# Side chain by side chain: a nanobody against a toxin

The starting design was a nanobody of 117 residues, modelled with all three of its binding loops, CDR1, CDR2 and CDR3, resting against a protein toxin.

Target toxin: MIKNKSIRYSFKKNEFLKEQRDISFEDVILALESGKLLDDIEHPNKEKYPNQNIFIILIEIKDYVYLVPYVEDDTSIFLKTIIPSRQMNKKYNKGVSK

Starting nanobody: EVQLVESGGGLVQPGGSLRLSCAASGGTYPVVRMGWFRQAPGKEREFVAAIKMRRGSTAYADSVKGRFTISADNSKNTAYLQMNSLKPEDTAVYYCAKLGFFSVEDWGQGTLVTVSS

Here is the predicted structure of the unmutated complex.
């Protein structure tokens, strides 16, 4: 059995994302549950964001690819934010949701 | 729905080594995380090892830690399981798996490893 870590995030940040970007960490969790994780990489700016990683995910209801920076410890994954990515969307979203 | 093709199983003496390979092909998206499970006769399928293909981070069951090594070649979409210091209790059908965040998404057909003198 694969050991699953708990997913955590800021309530305040989630409310900001819902209000300002019409997206939520629950959308991210659904994408992870439905096999829409496209990549899991280290943050390219290690100097500014040491020990941060990024999920690259497809959010089907948006028909778009997002970056989800996160940090991880032995028991949990903390989601930092949700950022649309034109570059990754061009790379991965080849008309799948039409 | 990727296709996972295992290879490298066989008969080996205790203390010997084998290297299993699992090549992934077919899916719409790259395989992010792969793993190995095994099932001995009369037992439930159990986790052996996992790797995040691009990041390289690994996890192992306690029973194989220090003896087995999982690795990846992203240019071939292939994961490898190097099994050293093999014991009779390692005898099992070994299954490659594409791992989702919460569950196994796809299974290979399995390759038999028999450790016997």

Residues are numbered sequentially along each chain, without an antibody numbering scheme. Every structure here, and every gain, loss or lack of change, was a computational estimate rather than a measurement.

In CDR1, Tyr29, Pro30 and Val32 covered a patch formed by the toxin's Leu37, Leu38 and Tyr92. In CDR2, Lys52, Arg54 and Arg55 made salt bridges to the toxin's acidic Asp39, Asp40 and Glu72. CDR3 set Phe101 and Phe102 around the toxin's Leu32, while the nanobody's Leu99 and framework Phe37 met the toxin's Ile2.

Each variant carried one mutation in the nanobody and was compared with the template, meaning the best design up to that point.

## Alanine in place of Val32

With alanine in place of Val32 in CDR1, predicted affinity decreased. Valine had rested against the toxin's Leu37 and Leu38, and the variant could not be placed reliably on the target. A lone methyl group was probably too small to cover that surface.

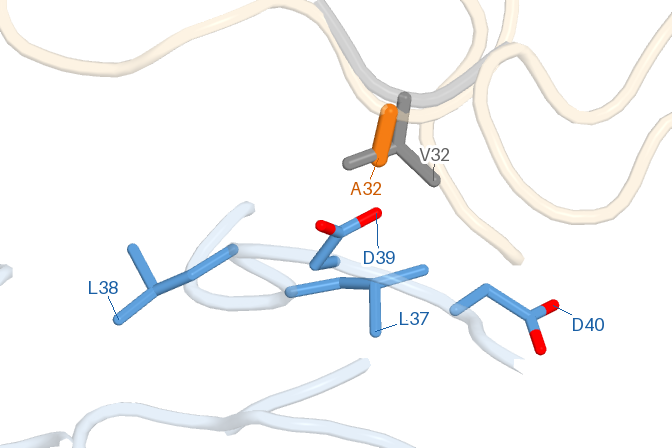
Alanine in place of Val32 near the toxin's Leu37 and Leu38, with the old side chain gray, the new one orange and target residues blue. Only one of the repeated predictions is pictured each time, with dashes for its possible hydrogen bonds; the text goes by what most predictions agree on, which may be fewer bonds.

## Methionine in place of Leu99

Methionine in place of Leu99 in CDR3 was predicted to be tolerated. Both side chains lay against the toxin's Ile2, suggesting that either hydrophobic shape could serve. With nothing gained, the template kept leucine.

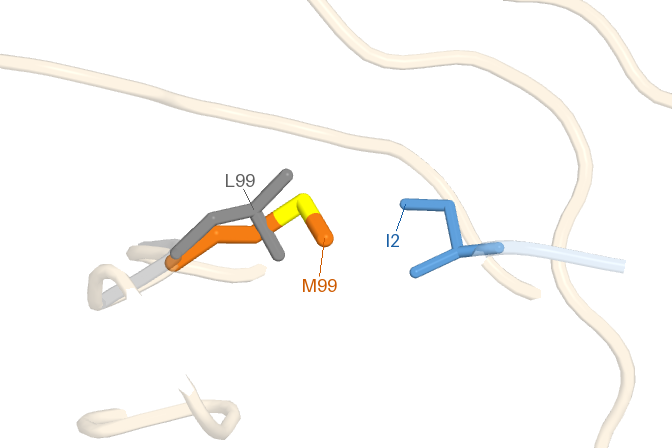
Methionine in place of Leu99, beside the toxin's Ile2.

## Phenylalanine in place of Tyr29

Phenylalanine in place of Tyr29 in CDR1 made the nanobody less likely to bind, by the model. Tyrosine had leaned on the toxin's Leu38 and Tyr92, and the variant had no dependable binding position. Only a hydroxyl had been removed, but no hydrogen bond to the toxin had been seen for it, so the contacts left this loss unexplained.

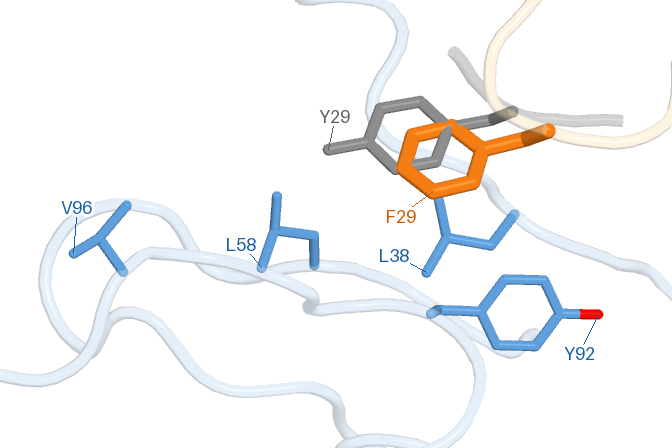
Phenylalanine in place of Tyr29, with the toxin's Leu38, Leu58 and Tyr92.

## Threonine in place of Pro30

Threonine in place of Pro30, also in CDR1, was predicted to be damaging. Proline had sat against the toxin's Tyr92, whereas the variant's placement was uncertain. Proline restricts the backbone, so it may have been holding the loop in a useful shape.

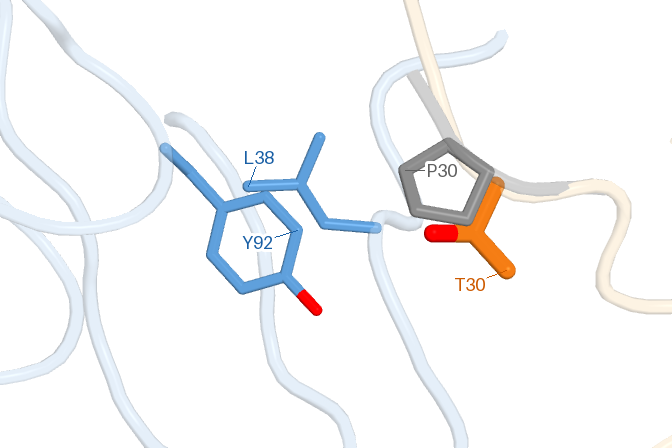
Threonine in place of Pro30, near the toxin's Leu38 and Tyr92.

## Isoleucine in place of Val104

Isoleucine in place of Val104 in CDR3 left predicted affinity about the same. Neither residue touched the toxin consistently. Elsewhere, the nanobody's Phe37 left the toxin's Ile2, and Phe102 lost a backbone hydrogen bond to the toxin's Asn4, apparently at little cost. Valine stayed.

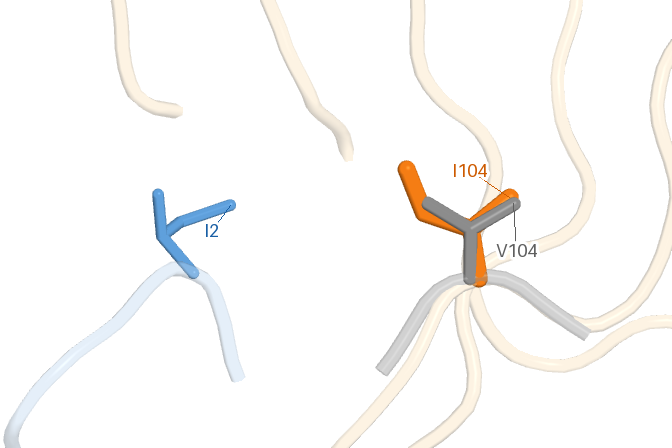
Isoleucine in place of Val104, shown with the toxin's Ile2.

## Leucine in place of Ser103

Leucine in place of Ser103 in CDR3 was tolerated in the prediction. Serine had made no lasting contact, and leucine only grazed the toxin's Ile2, probably burying too little surface to matter. The template was unchanged.

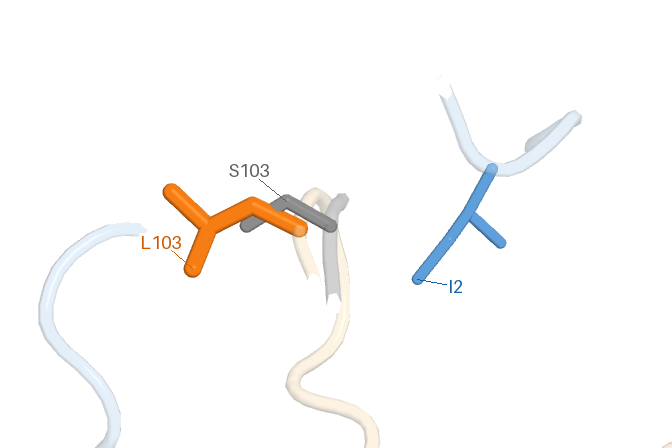
Leucine in place of Ser103, near the toxin's Ile2.

## Histidine in place of Val32

With histidine in place of Val32, the nanobody was about as likely to bind, by the model. The ring kept valine's contact with the toxin's Leu37 and exchanged Leu38 for Asp39. The nanobody's Lys52 also settled against the toxin's Asp40, while Phe102 lost its hydrogen bond to Asn4. Set beside alanine, this suggested that the position needed some bulk but could accept polarity. Valine was retained.

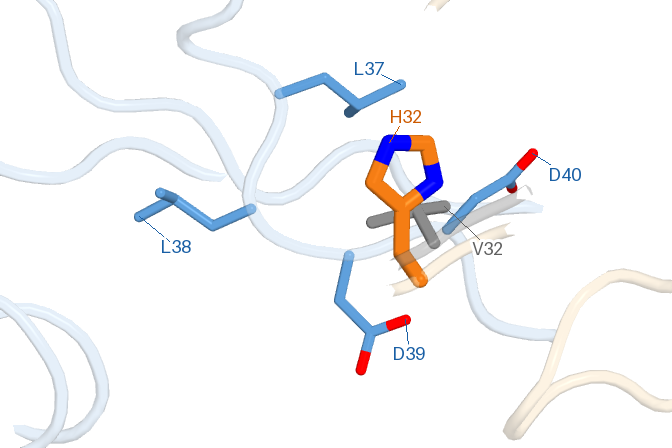
Histidine in place of Val32, with the toxin's Leu37, Leu38, Asp39 and Asp40.

## Leucine in place of Tyr29

Predicted affinity was lower with leucine in place of Tyr29. The model found no trustworthy arrangement to replace the one in which tyrosine met the toxin's Leu38 and Tyr92. Since phenylalanine had also fallen short, hydrophobicity alone seemed insufficient here.

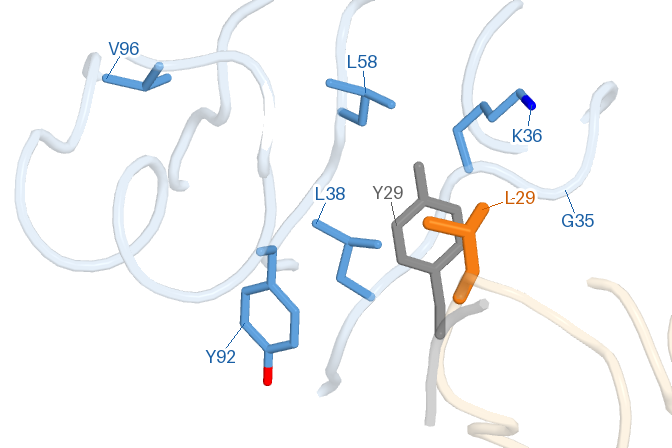
Leucine in place of Tyr29, among the toxin's Leu38, Leu58 and Tyr92.

## Tyrosine in place of Arg33

With tyrosine in place of Arg33 in CDR1, predicted affinity increased greatly. Arginine had only brushed the toxin's Ile2. Tyrosine lay against the toxin's Leu37 and Asp40 and formed a hydrogen bond to Asp40. A ring tipped with a hydroxyl plausibly suited a spot where a hydrophobic side chain adjoined an acid. The nanobody's Phe37 and Phe102 lost their respective links to Ile2 and Asn4, yet this variant became the template.

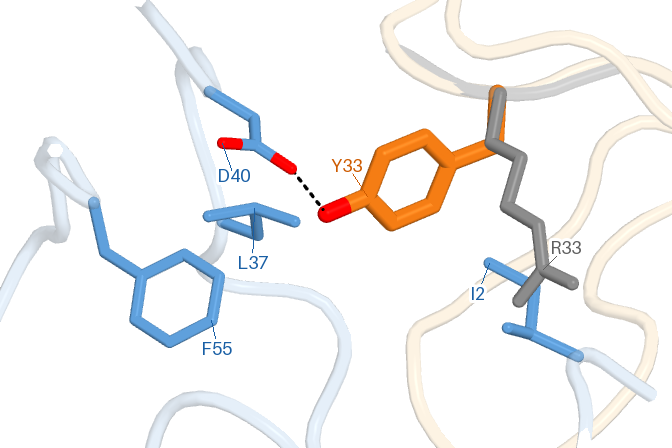
Tyrosine in place of Arg33, with the toxin's Ile2, Leu37, Asp40 and Phe55.

## Leucine in place of Tyr33

Leucine in place of the new Tyr33 was predicted to be severely damaging. Where tyrosine had engaged the toxin's Leu37 and Asp40, this variant could not be positioned with any assurance. Leucine is shorter and cannot hydrogen-bond through its side chain, and either difference may have mattered.

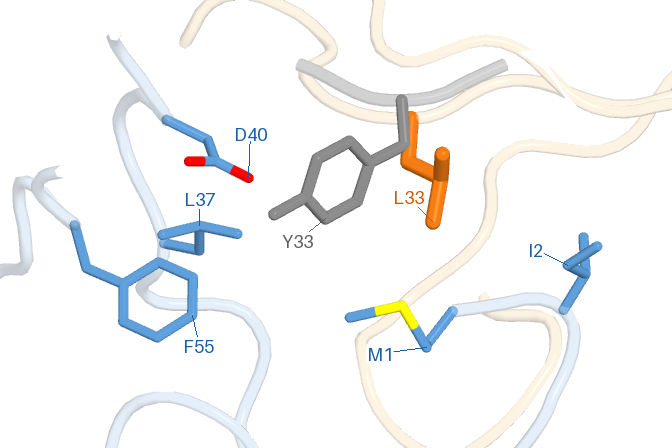
Leucine in place of Tyr33, near the toxin's Leu37, Asp40 and Phe55.

## Asparagine in place of Tyr33

Asparagine in place of Tyr33 made binding far less likely, by the model. It just skimmed the toxin's Leu37 and lost Asp40, presumably because its amide could not reach. The nanobody's framework Phe47 met the toxin's Met1, and Arg54 was no longer near the like-charged toxin residue Lys91, but these shifts did not compensate.

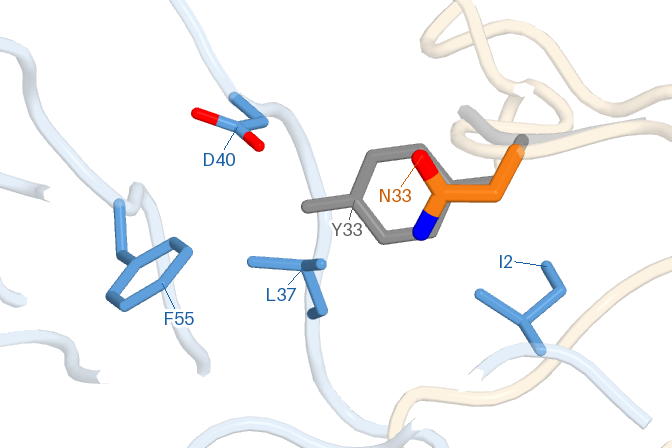
Asparagine in place of Tyr33, alongside the toxin's Leu37 and Asp40.

## Glutamine in place of Tyr33

Predicted affinity also decreased with glutamine in place of Tyr33, though less steeply. Glutamine gave up the toxin's Leu37 and Asp40 for a faint touch on Ile2, which the nanobody's Phe47 now contacted too. In CDR2, Lys52 lost its salt bridge to the toxin's Glu72, and Arg54 again parted from Lys91. A longer amide did not replace tyrosine, though the contacts did not explain the milder loss.

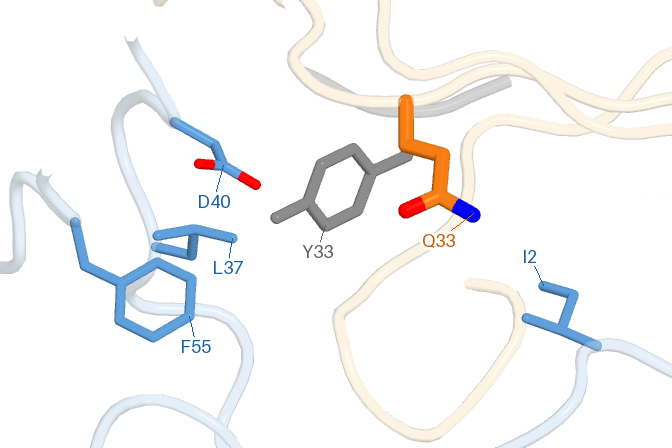
Glutamine in place of Tyr33, with the toxin's Ile2, Leu37 and Asp40.

## Tyrosine in place of Ser103

Tyrosine in place of Ser103 was predicted to be neutral. Serine's marginal contact with the toxin's Met1 became an equally marginal one with its Glu33, and the nanobody's Arg54 separated from the toxin's Lys91. As with leucine, the larger residue seemed to find little to hold, and serine remained.

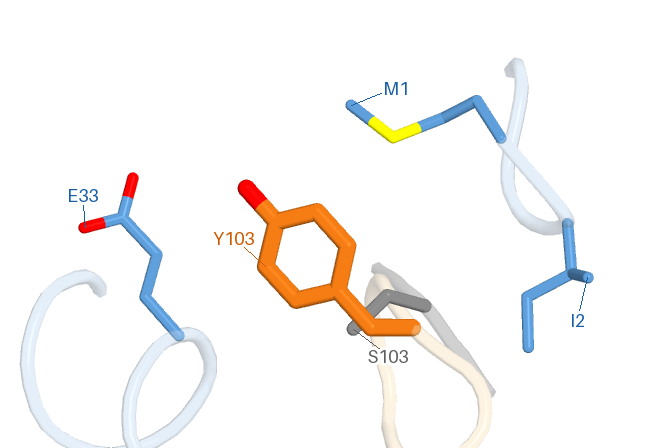
Tyrosine in place of Ser103, near the toxin's Met1, Ile2 and Glu33.

## Methionine in place of Tyr33

With methionine in place of Tyr33, predicted affinity was far lower. Methionine rested on the toxin's Ile2, abandoning Leu37 and Asp40. Neither hydrophobic nor polar replacements had matched tyrosine, suggesting that ring, reach and hydrogen bond worked together. Tyr33 stayed in the template.

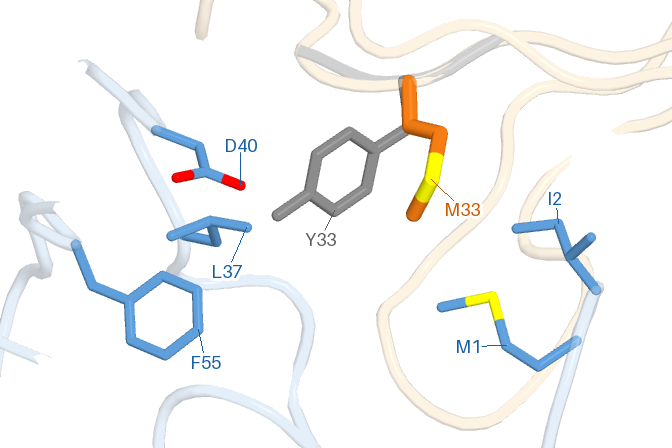
Methionine in place of Tyr33, shown with the toxin's Ile2, Leu37 and Asp40.

## Arginine in place of Phe102

Arginine in place of Phe102 in CDR3 was predicted to be advantageous. Phenylalanine had contacted the toxin's Ile7, Leu32 and Glu33. Arginine gave up the hydrophobic partners but stayed against Glu33 and formed a salt bridge with it, the likely source of the gain. The nanobody's Arg54 also left the toxin's Lys91, although that had happened before without benefit. The new template carried both Tyr33 and Arg102.

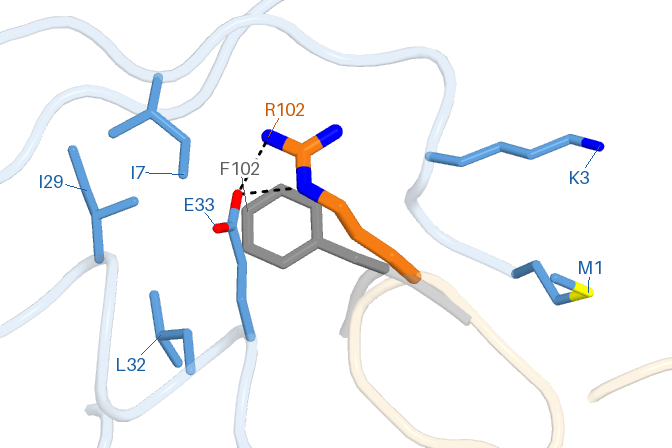
Arginine in place of Phe102, with the toxin's Ile7, Leu32 and Glu33.

## Phenylalanine in place of Ala50

Phenylalanine in place of Ala50 in CDR2 made little difference to predicted affinity. Alanine had scarcely reached the toxin's Met1, whereas the ring lay against Ile2. The nanobody's Arg55 gained contact with the toxin's Glu42, but Arg102 no longer fitted closely against Glu33. These shifts may have cancelled, and alanine was kept.

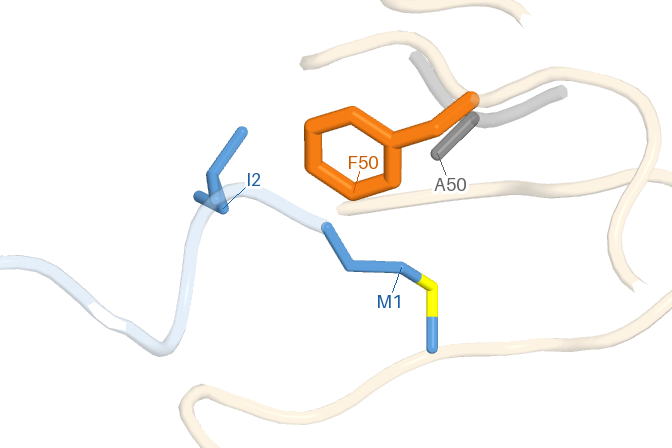
Phenylalanine in place of Ala50, beside the toxin's Met1 and Ile2.

## Phenylalanine in place of Pro30

Phenylalanine in place of Pro30 sharply reduced predicted affinity. In this template, proline touched the toxin's Leu38 and Tyr92 only lightly, yet the variant had no reliable placement. Together with the threonine result, this pointed to a role in shaping the loop more than in direct contact.

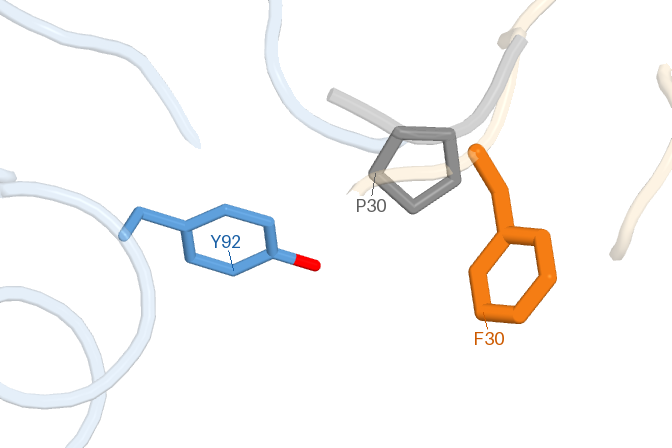
Phenylalanine in place of Pro30, laid onto the earlier design's pose near the toxin's Tyr92.

## Glutamine in place of Phe101

Glutamine in place of Phe101 in CDR3 left the nanobody much less likely to bind, by the model. The ring had nestled among the toxin's Ile7, Leu32, Phe55 and Ile77, and without it no convincing complex emerged. A polar amide was probably a poor match for so hydrophobic a site, and phenylalanine stayed.

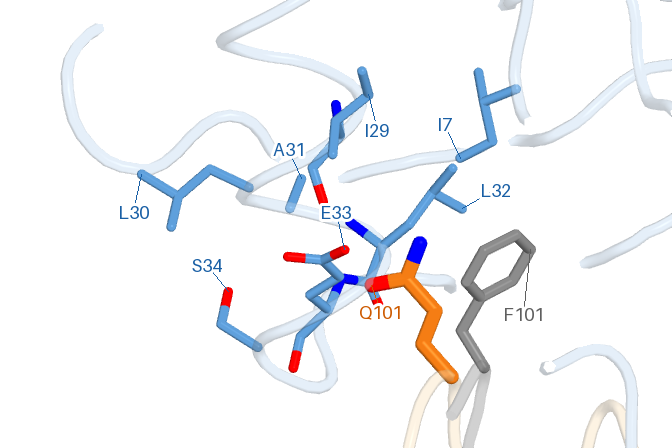
Glutamine in place of Phe101, laid onto the earlier design's pose near the toxin's Ile7, Leu32 and Glu33.

## What the toxin asked of a binder

The best design carried tyrosine in place of Arg33 and arginine in place of Phe102. Its predicted affinity was far higher than the starting design's, although the modelled interface was only moderately confident.

Final nanobody: EVQLVESGGGLVQPGGSLRLSCAASGGTYPVVYMGWFRQAPGKEREFVAAIKMRRGSTAYADSVKGRFTISADNSKNTAYLQMNSLKPEDTAVYYCAKLGFRSVEDWGQGTLVTVSS

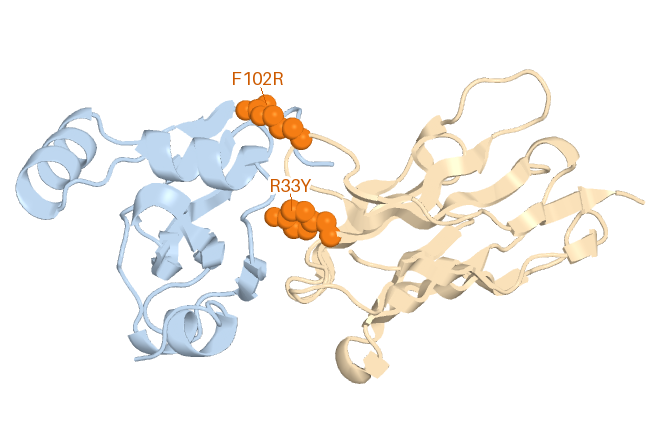
The final complex, with the toxin pale blue, the nanobody pale orange and the side chains that differ from the start as orange spheres.

In CDR1, the predictions favored Tyr33, covering the toxin's Leu37 and hydrogen-bonding to its Asp40. They also favored Tyr29 against the toxin's Leu38 and Tyr92, proline at position 30, and more bulk than alanine at position 32.

In CDR3, they favored the hydrophobic ring of Phe101 among the toxin's Ile7, Leu32, Phe55 and Ile77, next to a positive Arg102 paired with the toxin's helical Glu33.

In CDR2, the final model paired Lys52 with the toxin's Glu72, Arg54 with Asp39, and Arg55 with Asp40 and Glu72. Arg55 also hydrogen-bonded to the toxin's Asn53 and Tyr70. Positive charge appeared to suit these acidic strands, though none of these nanobody residues was mutated.

The swaps at nanobody positions 50, 99, 103 and 104, around the toxin's N-terminus, brought no predicted gain. What the predictions advised against was replacing Tyr29, Pro30 or Tyr33, shrinking Val32, or putting a polar amide where Phe101 met the toxin's hydrophobic cluster.